# Fitting a nanobody to electron transfer flavoprotein regulatory factor 1

This site on electron transfer flavoprotein regulatory factor 1 poses a problem of mixed chemistry. Its helices display aromatic and aliphatic side chains beside glutamates and lysines, so a binder must cover greasy surface while accommodating charge.

Target sequence: MKMANSLRGEVLKLYKNLLYLGRDYPKGADYFKKRLKNIFLKNKDVKNPEKIKELIAQGEFVMKELEALYFLRKYRAMKQRYYSDTNKTN

Starting nanobody: QVQLQESGGGLVQPGGSLTLSCAASGYTSRITMYGWFRQAPGKENEGVAAITVDGGATTYADSVKGRFTISRDNAKDTVYLRMNSLKPEDTAIYYCASAESRRPGRIDYVYWGQGTQVTVSS

A model of the two together, with the target as the first chain:
């Protein structure tokens, strides 16, 4: 019971963070959000704490992959800015 | 402050291989990601590969997937780019970069190396 409540908080934090990072996903925020929702719904009835911990770790790894992807995509524009006075990479 | 030193560039024939190294020094404990970027003559800077410090998650540009591998020695603050099956279009100055991120989705600082030349030519 106590471990399940703690894991619930971690799952909710993970979901919020993934939604936030998915806003900049190359195929679009709606695409990412729809897939994320389906994955969480698919796993909503998982009760085993060790399986839940595995799912949380997988989600955290996806977060790291997204951050690395965004680093590569964003700082292409940063380097170009040093050669140009104007940067329009919103 | 972080300082980055690239090495391992050079001249190689098409189909050949090189491994680039990037040694980080200074206040490296806050670095959360490393990346390799390249700039060919007359072209825009291109992100090539990146790796996270925590968890070792990697990503690659489509143009190098399957040929290049980024890796990191956790103990030495050193990042590598192993480049196989090199093509003339891989010719560029390769830059190591490091990033500090305090929050998901926000990069607070980026530090750049001076670059190392890779030339793929017969």
């Amino acid at each position: 019971m106590k471990m399940a409540n703690s894991l619930r908080g971690e799952v909710l934090k993970l979901y919020k963070n993934l939604l936030y990072l998915g806003r900049d996903y190359p195929k679009g925020a709606d695409y990412f959000k729809k897939r994320l929702k389906n994955i969480f719904l698919k796993n909503k009835d998982v009760k085993n704490p060790e399986k839940i911990k595995e799912l949380i770790a997988q989600g955290e790894f996806v977060m790291k992959e997204l951050e690395a992807l965004y680093f590569l995509r964003k700082y292409r524009a940063m380097k170009q800015r040093y050669y140009s006075d104007t940067n329009k990479t919103n | 402050q972080v300082q980055l030193q690239e090495s391992g560039g050079g001249l190689v024939q098409p189909g050949g291989s090189l491994t680039l190294s990037c040694a980080a020094s200074g206040y490296t404990s806050r670095i959360t990601m490393y990346g390799w970027f390249r700039q060919a003559p007359g072209k825009e800077n291109e992100g090539v590969a990146a790796i996270t410090v925590d968890g070792g998650a990697t990503t690659y540009a489509d143009s190098v997937k399957g040929r290049f591998t980024i890796s990191r020695d956790n103990a030495k603050d050193t990042v590598y780019l192993r480049m196989n099956s090199l093509k003339p279009e891989d010719t560029a100055i390769y830059y190591c970069a490091s990033a500090e991120s305090r929050r998901p989705g926000r990069i607070d600082y980026v530090y750049w190396g001076q670059g190392t030349q890779v030339t793929v030519s017969s």

All structures here are computed, and every effect on binding is a prediction, not a measurement. Numbering runs sequentially along each chain, not by an antibody scheme. Mutations are always in the binder, and each mutant is built on and compared with the current lead, initially the starting nanobody.

## The CDR loops along the helical face

Q: Should G35S/A57L/G105S be considered a gain-of-binding mutant?

A: No, it is predicted to lose much binding. In the lead, binder A57 rests against target F61, K64 and E65, G35 grazes target F71, and G105 grazes target L21 and E67. The mutant cannot be placed reliably. Crowding is plausible, since all three residues grow.

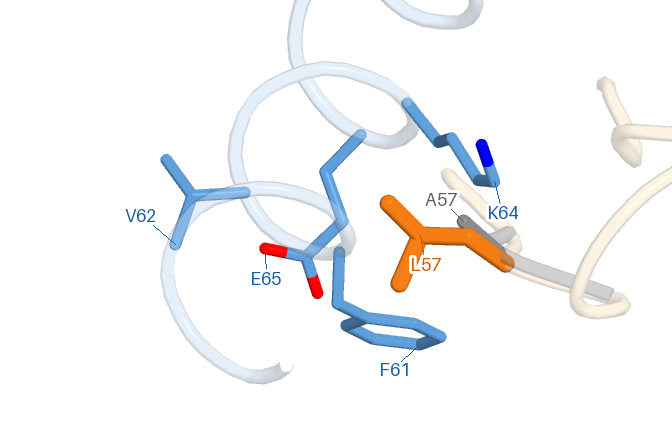
A57L laid onto the earlier pose near target F61, V62, K64 and E65, with the old side chain gray, the new one orange and target residues blue. In every panel, a dashed line is a polar contact in that particular model; a bond that most other predictions lack is treated as absent in the text.

Q: Is Y34F likely to gain or lose affinity?

A: It is predicted to lose a great deal. Binder Y34 only brushes target F71, yet removing its hydroxyl leaves no dependable pose. The contacts do not explain this.

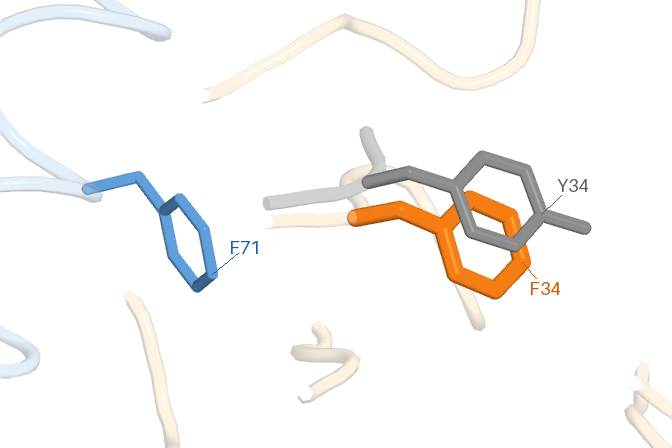
Y34F beside target F71.

Q: What would you expect from G55F/A57P/S101K?

A: Expect roughly unchanged binding, so the lead stays. Binder P57 keeps alanine's contacts, and F55 only skims target F61. Binder K101 forms a new salt bridge with target E67, and M33 reaches target A68, without net benefit.

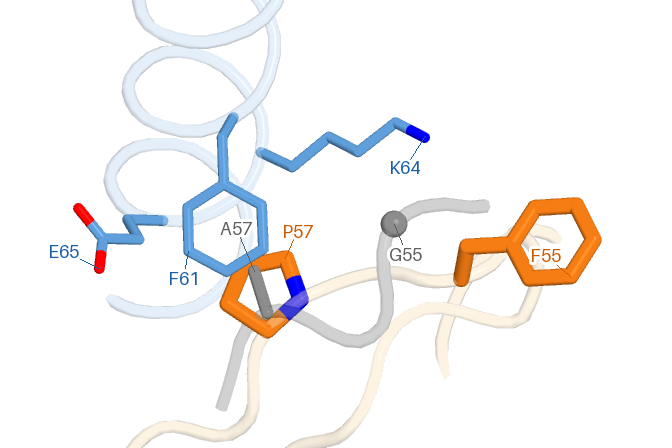
A57P and G55F with target F61, K64 and E65.

Q: What consequence does A57T/A97T/P104R have for binding?

A: Predicted binding becomes weaker. In the lead, binder A57 meets target F61, K64 and E65, A97 lightly touches target F71, and P104 lies against target L21. The mutant's placement is uncertain. Added polarity may suit these largely nonpolar contacts poorly, but no mutation is isolated.

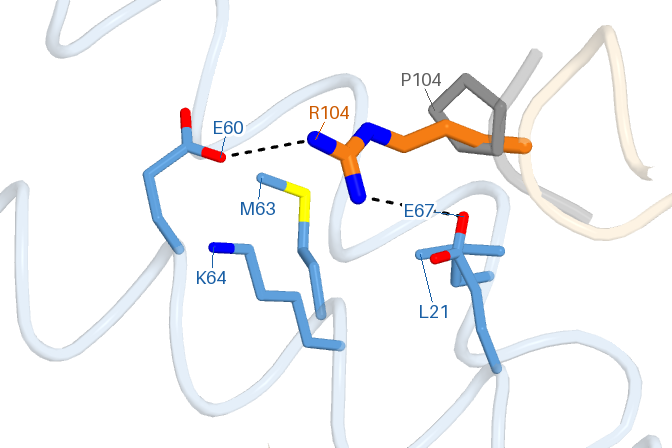
P104R with target L21, E60, M63, K64 and E67.

Q: Does G35S/S98T/A99T count as a gain-of-binding mutant?

A: No, it is predicted to lose binding. Binder A99 sits against target F71, with G35 and S98 at the ring's fringe. No reliable pose emerges after all three grow, perhaps because room around the ring is limited.

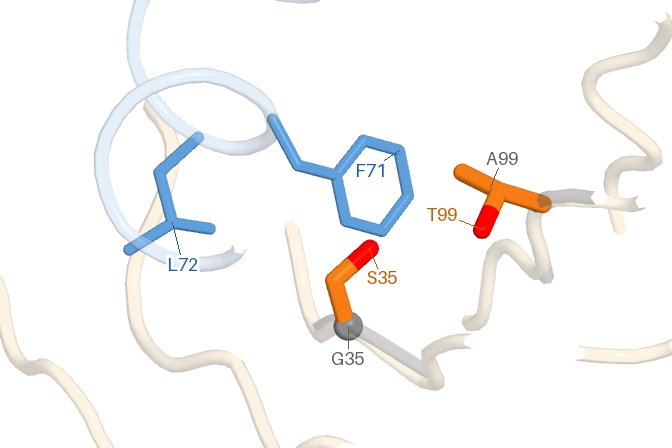
A99T and G35S laid onto the earlier pose near target F71 and L72.

## CDR2 beside target F61 and K64

Q: Is G55L likely to raise or lower affinity?

A: It is predicted to raise it, and becomes the current lead. Binder G55 hardly reaches target F61 and K64, whereas leucine nestles against both, probably covering the ring and the lysine's hydrocarbon stem. Phenylalanine made little contact here in its triple mutant, so shape may matter more than bulk.

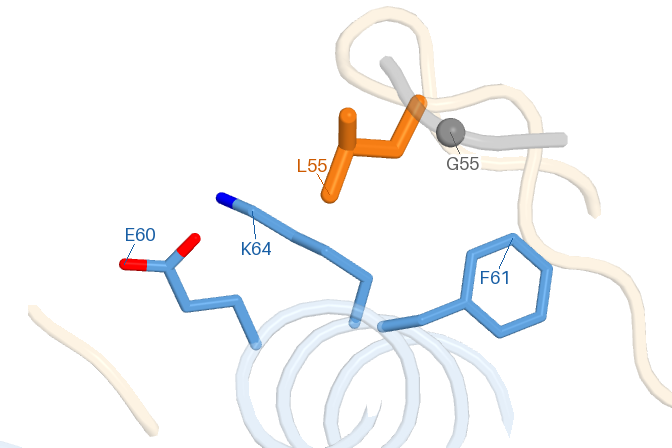
G55L with target E60, F61 and K64.

Q: What would you expect if T52W were applied?

A: Expect much weaker binding. Binder T52 fits against target K64, which also forms a salt bridge with binder D54. Tryptophan gives no trustworthy pose and is probably too large for this spot.

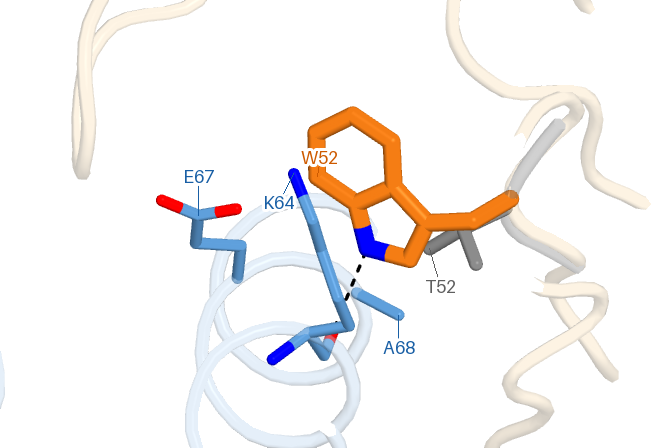
T52W with target K64, E67 and A68.

## CDR1 and CDR3

Q: What does M33E/A97V/P104L do to binding?

A: Predicted binding weakens. Binder V97 makes fuller contact with target F71, and L104 extends proline's contact with target L21 to N17 and Y20. However, binder M33 lay against target E67 and F71, and E33 keeps the ring contact while bringing negative charge near E67. Repulsion may outweigh the added packing.

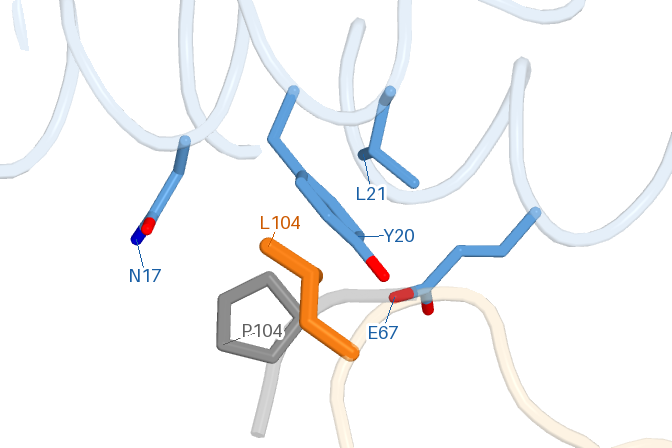
P104L with target N17, Y20, L21 and E67.

Q: Should R30S be considered a gain-of-binding mutant?

A: No, the predicted loss is large. Binder R30 has no persistent target contact, yet the serine mutant cannot be placed with confidence. The contacts offer no explanation.

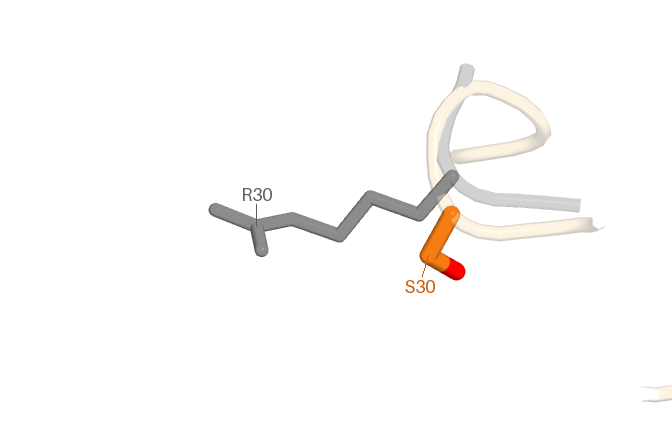
R30S laid onto the earlier pose, with no target residue close enough to draw.

## Around target A68

Q: Is T59N likely to gain or lose affinity?

A: It is predicted to gain, and joins G55L in the current lead. Binder T59 contacts target A68, L69 and L72. Asparagine gives up L72 but hydrogen bonds to the backbone of target E65, which may anchor CDR2. Elsewhere, binder N45 gains a backbone-to-backbone hydrogen bond with target R76, and binder N45 and W112 both meet target M78.

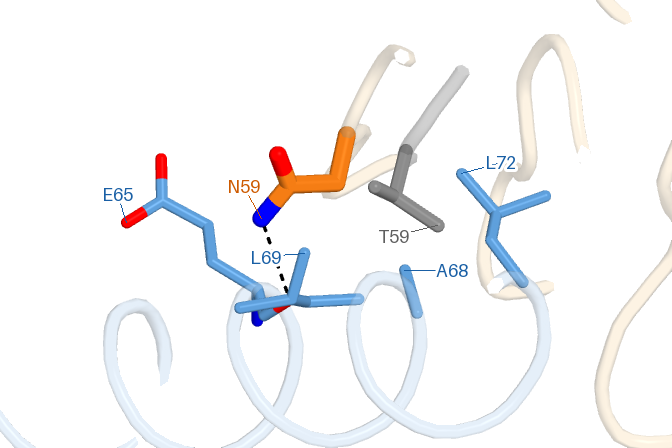
T59N with target E65, A68, L69 and L72.

Q: What would you expect from A50W?

A: Expect far weaker binding. Binder A50 tucks its methyl against target A68 and L72. With tryptophan no credible pose is found, suggesting that the helix lies too close to admit an indole.

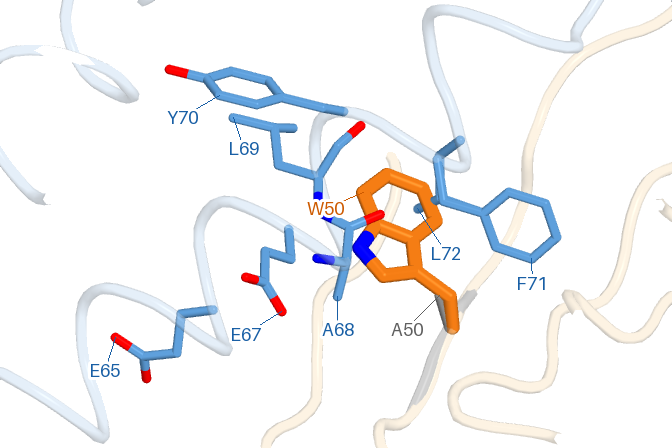
A50W laid onto the earlier pose near target E65, A68, F71, L72 and their neighbors.

Q: What consequence does M33K/T58N/G105K have?

A: Predicted binding becomes much weaker. The mutant replaces binder M33 against target E67 and F71, T58 at the edge of target E65 and A68, and G105 near target L21 and E67. Lysines might seem to complement E67, but no reliable pose results. Burying charge or crowding the loop could be responsible.

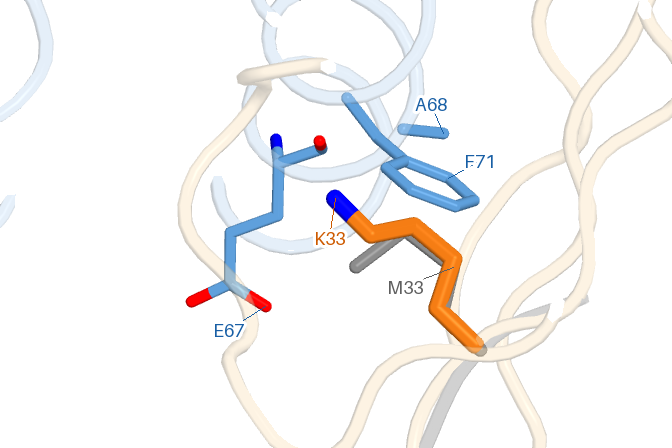
M33K laid onto the earlier pose near target E67, A68 and F71.

Q: Does N59K count as a gain-of-binding mutant?

A: No, it is predicted to lose heavily, and its placement is uncertain. Binder N59 bonds to the target E65 backbone while touching target A68 and L69. A long, charged lysine probably cannot reproduce that compact fit.

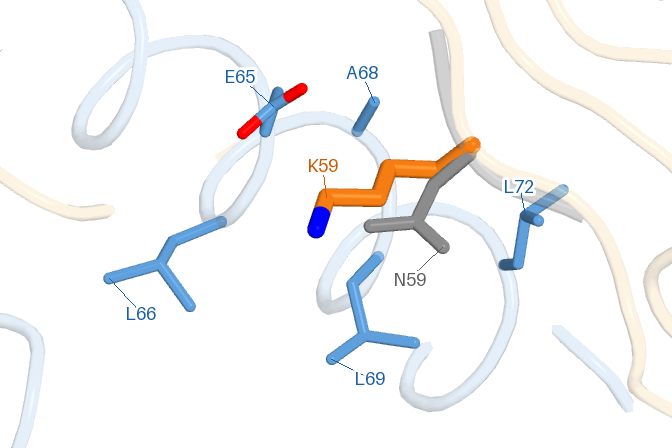
N59K laid onto the earlier pose near target E65, L66, A68, L69 and L72.

## CDR3 and its neighboring loops

Q: Is Y111R likely to gain or lose affinity?

A: Likely neither; predicted affinity holds and the lead stays. Neither tyrosine nor arginine at binder position 111 keeps a target contact, which probably explains the tolerance.

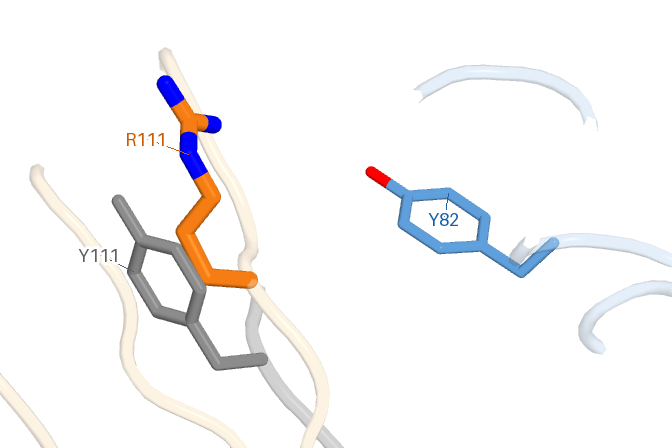
Y111R with target Y82.

Q: What would you expect from Y34F/P104I/Y109R?

A: Expect stronger binding, and all three mutations enter the current lead. Binder I104 spreads across target N17, Y20 and L21, where proline met only L21, and the backbone of binder G105 gains a hydrogen bond to target E67. Binder F34 still only brushes target F71, and position 109 has no lasting contact before or after.

The wider hydrophobic contact is a plausible cause, but it is not isolated, and leucine reached the same residues in a weaker mutant. Y34F fared very badly alone, so its effect appears to depend on context.

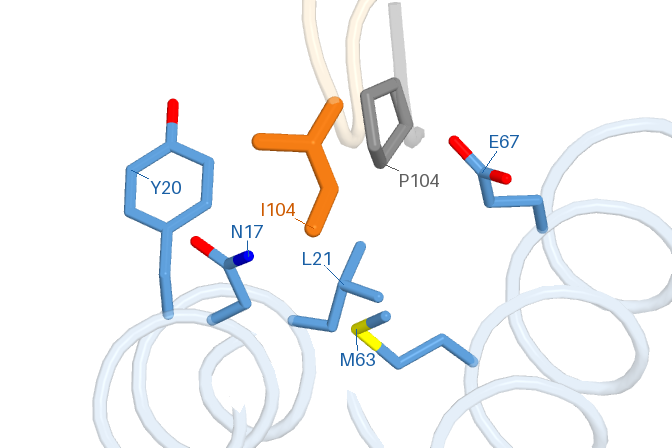
P104I with target N17, Y20, L21, M63 and E67.

Q: What does N59G do to binding?

A: Predicted binding becomes much weaker. Binder G59 loses asparagine's hydrogen bond to target E65 and only grazes target A68 and L72. The pose shifts, and binder V110 loses contact with target F71, suggesting that position 59 helps seat the whole nanobody.

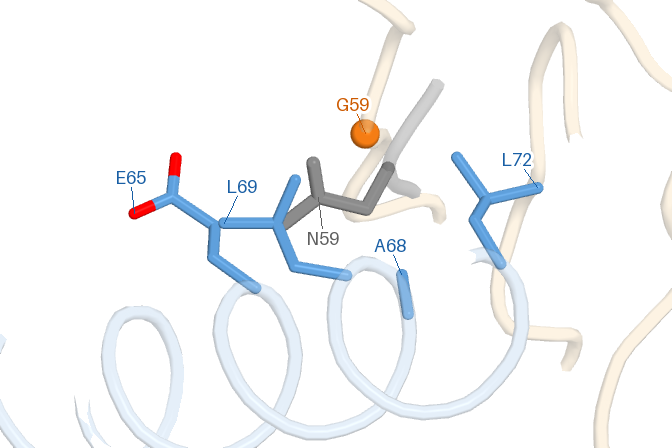
N59G with target E65, A68, L69 and L72.

## What the target wants

The best design carries Y34F/G55L/T59N/P104I/Y109R. It is predicted to bind far better than the start, with moderate confidence in the modeled interface.

Final sequence: QVQLQESGGGLVQPGGSLTLSCAASGYTSRITMFGWFRQAPGKENEGVAAITVDLGATNYADSVKGRFTISRDNAKDTVYLRMNSLKPEDTAIYYCASAESRRIGRIDRVYWGQGTQVTVSS

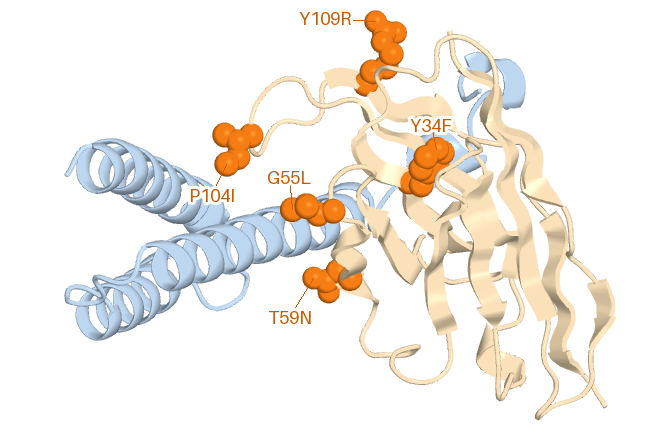
The final complex, with the target pale blue, the binder pale orange and side chains that differ from the start as orange spheres.

The predictions favor nonpolar cover for target F71, L72 and Y75, shared among binder M33, F37, A50, A99, I107, V110 and W112. In CDR2, they favor leucine at 55 against target E60, F61 and K64, compact residues at 52 and 57, and D54 paired with target K64. Binder position 59 does best with asparagine, which reaches the target E65 backbone. In CDR3, the best design sets I104 against target N17, Y20 and L21 and keeps G105 bonded to target E67, though neither is tested alone.

The predictions disfavor tryptophan at binder 50 or 52, lysine or glycine at 59, and serine in place of R30. On weaker evidence from combined mutations, they also disfavor charge at 33 and enlarging the glycines at 35 and 105.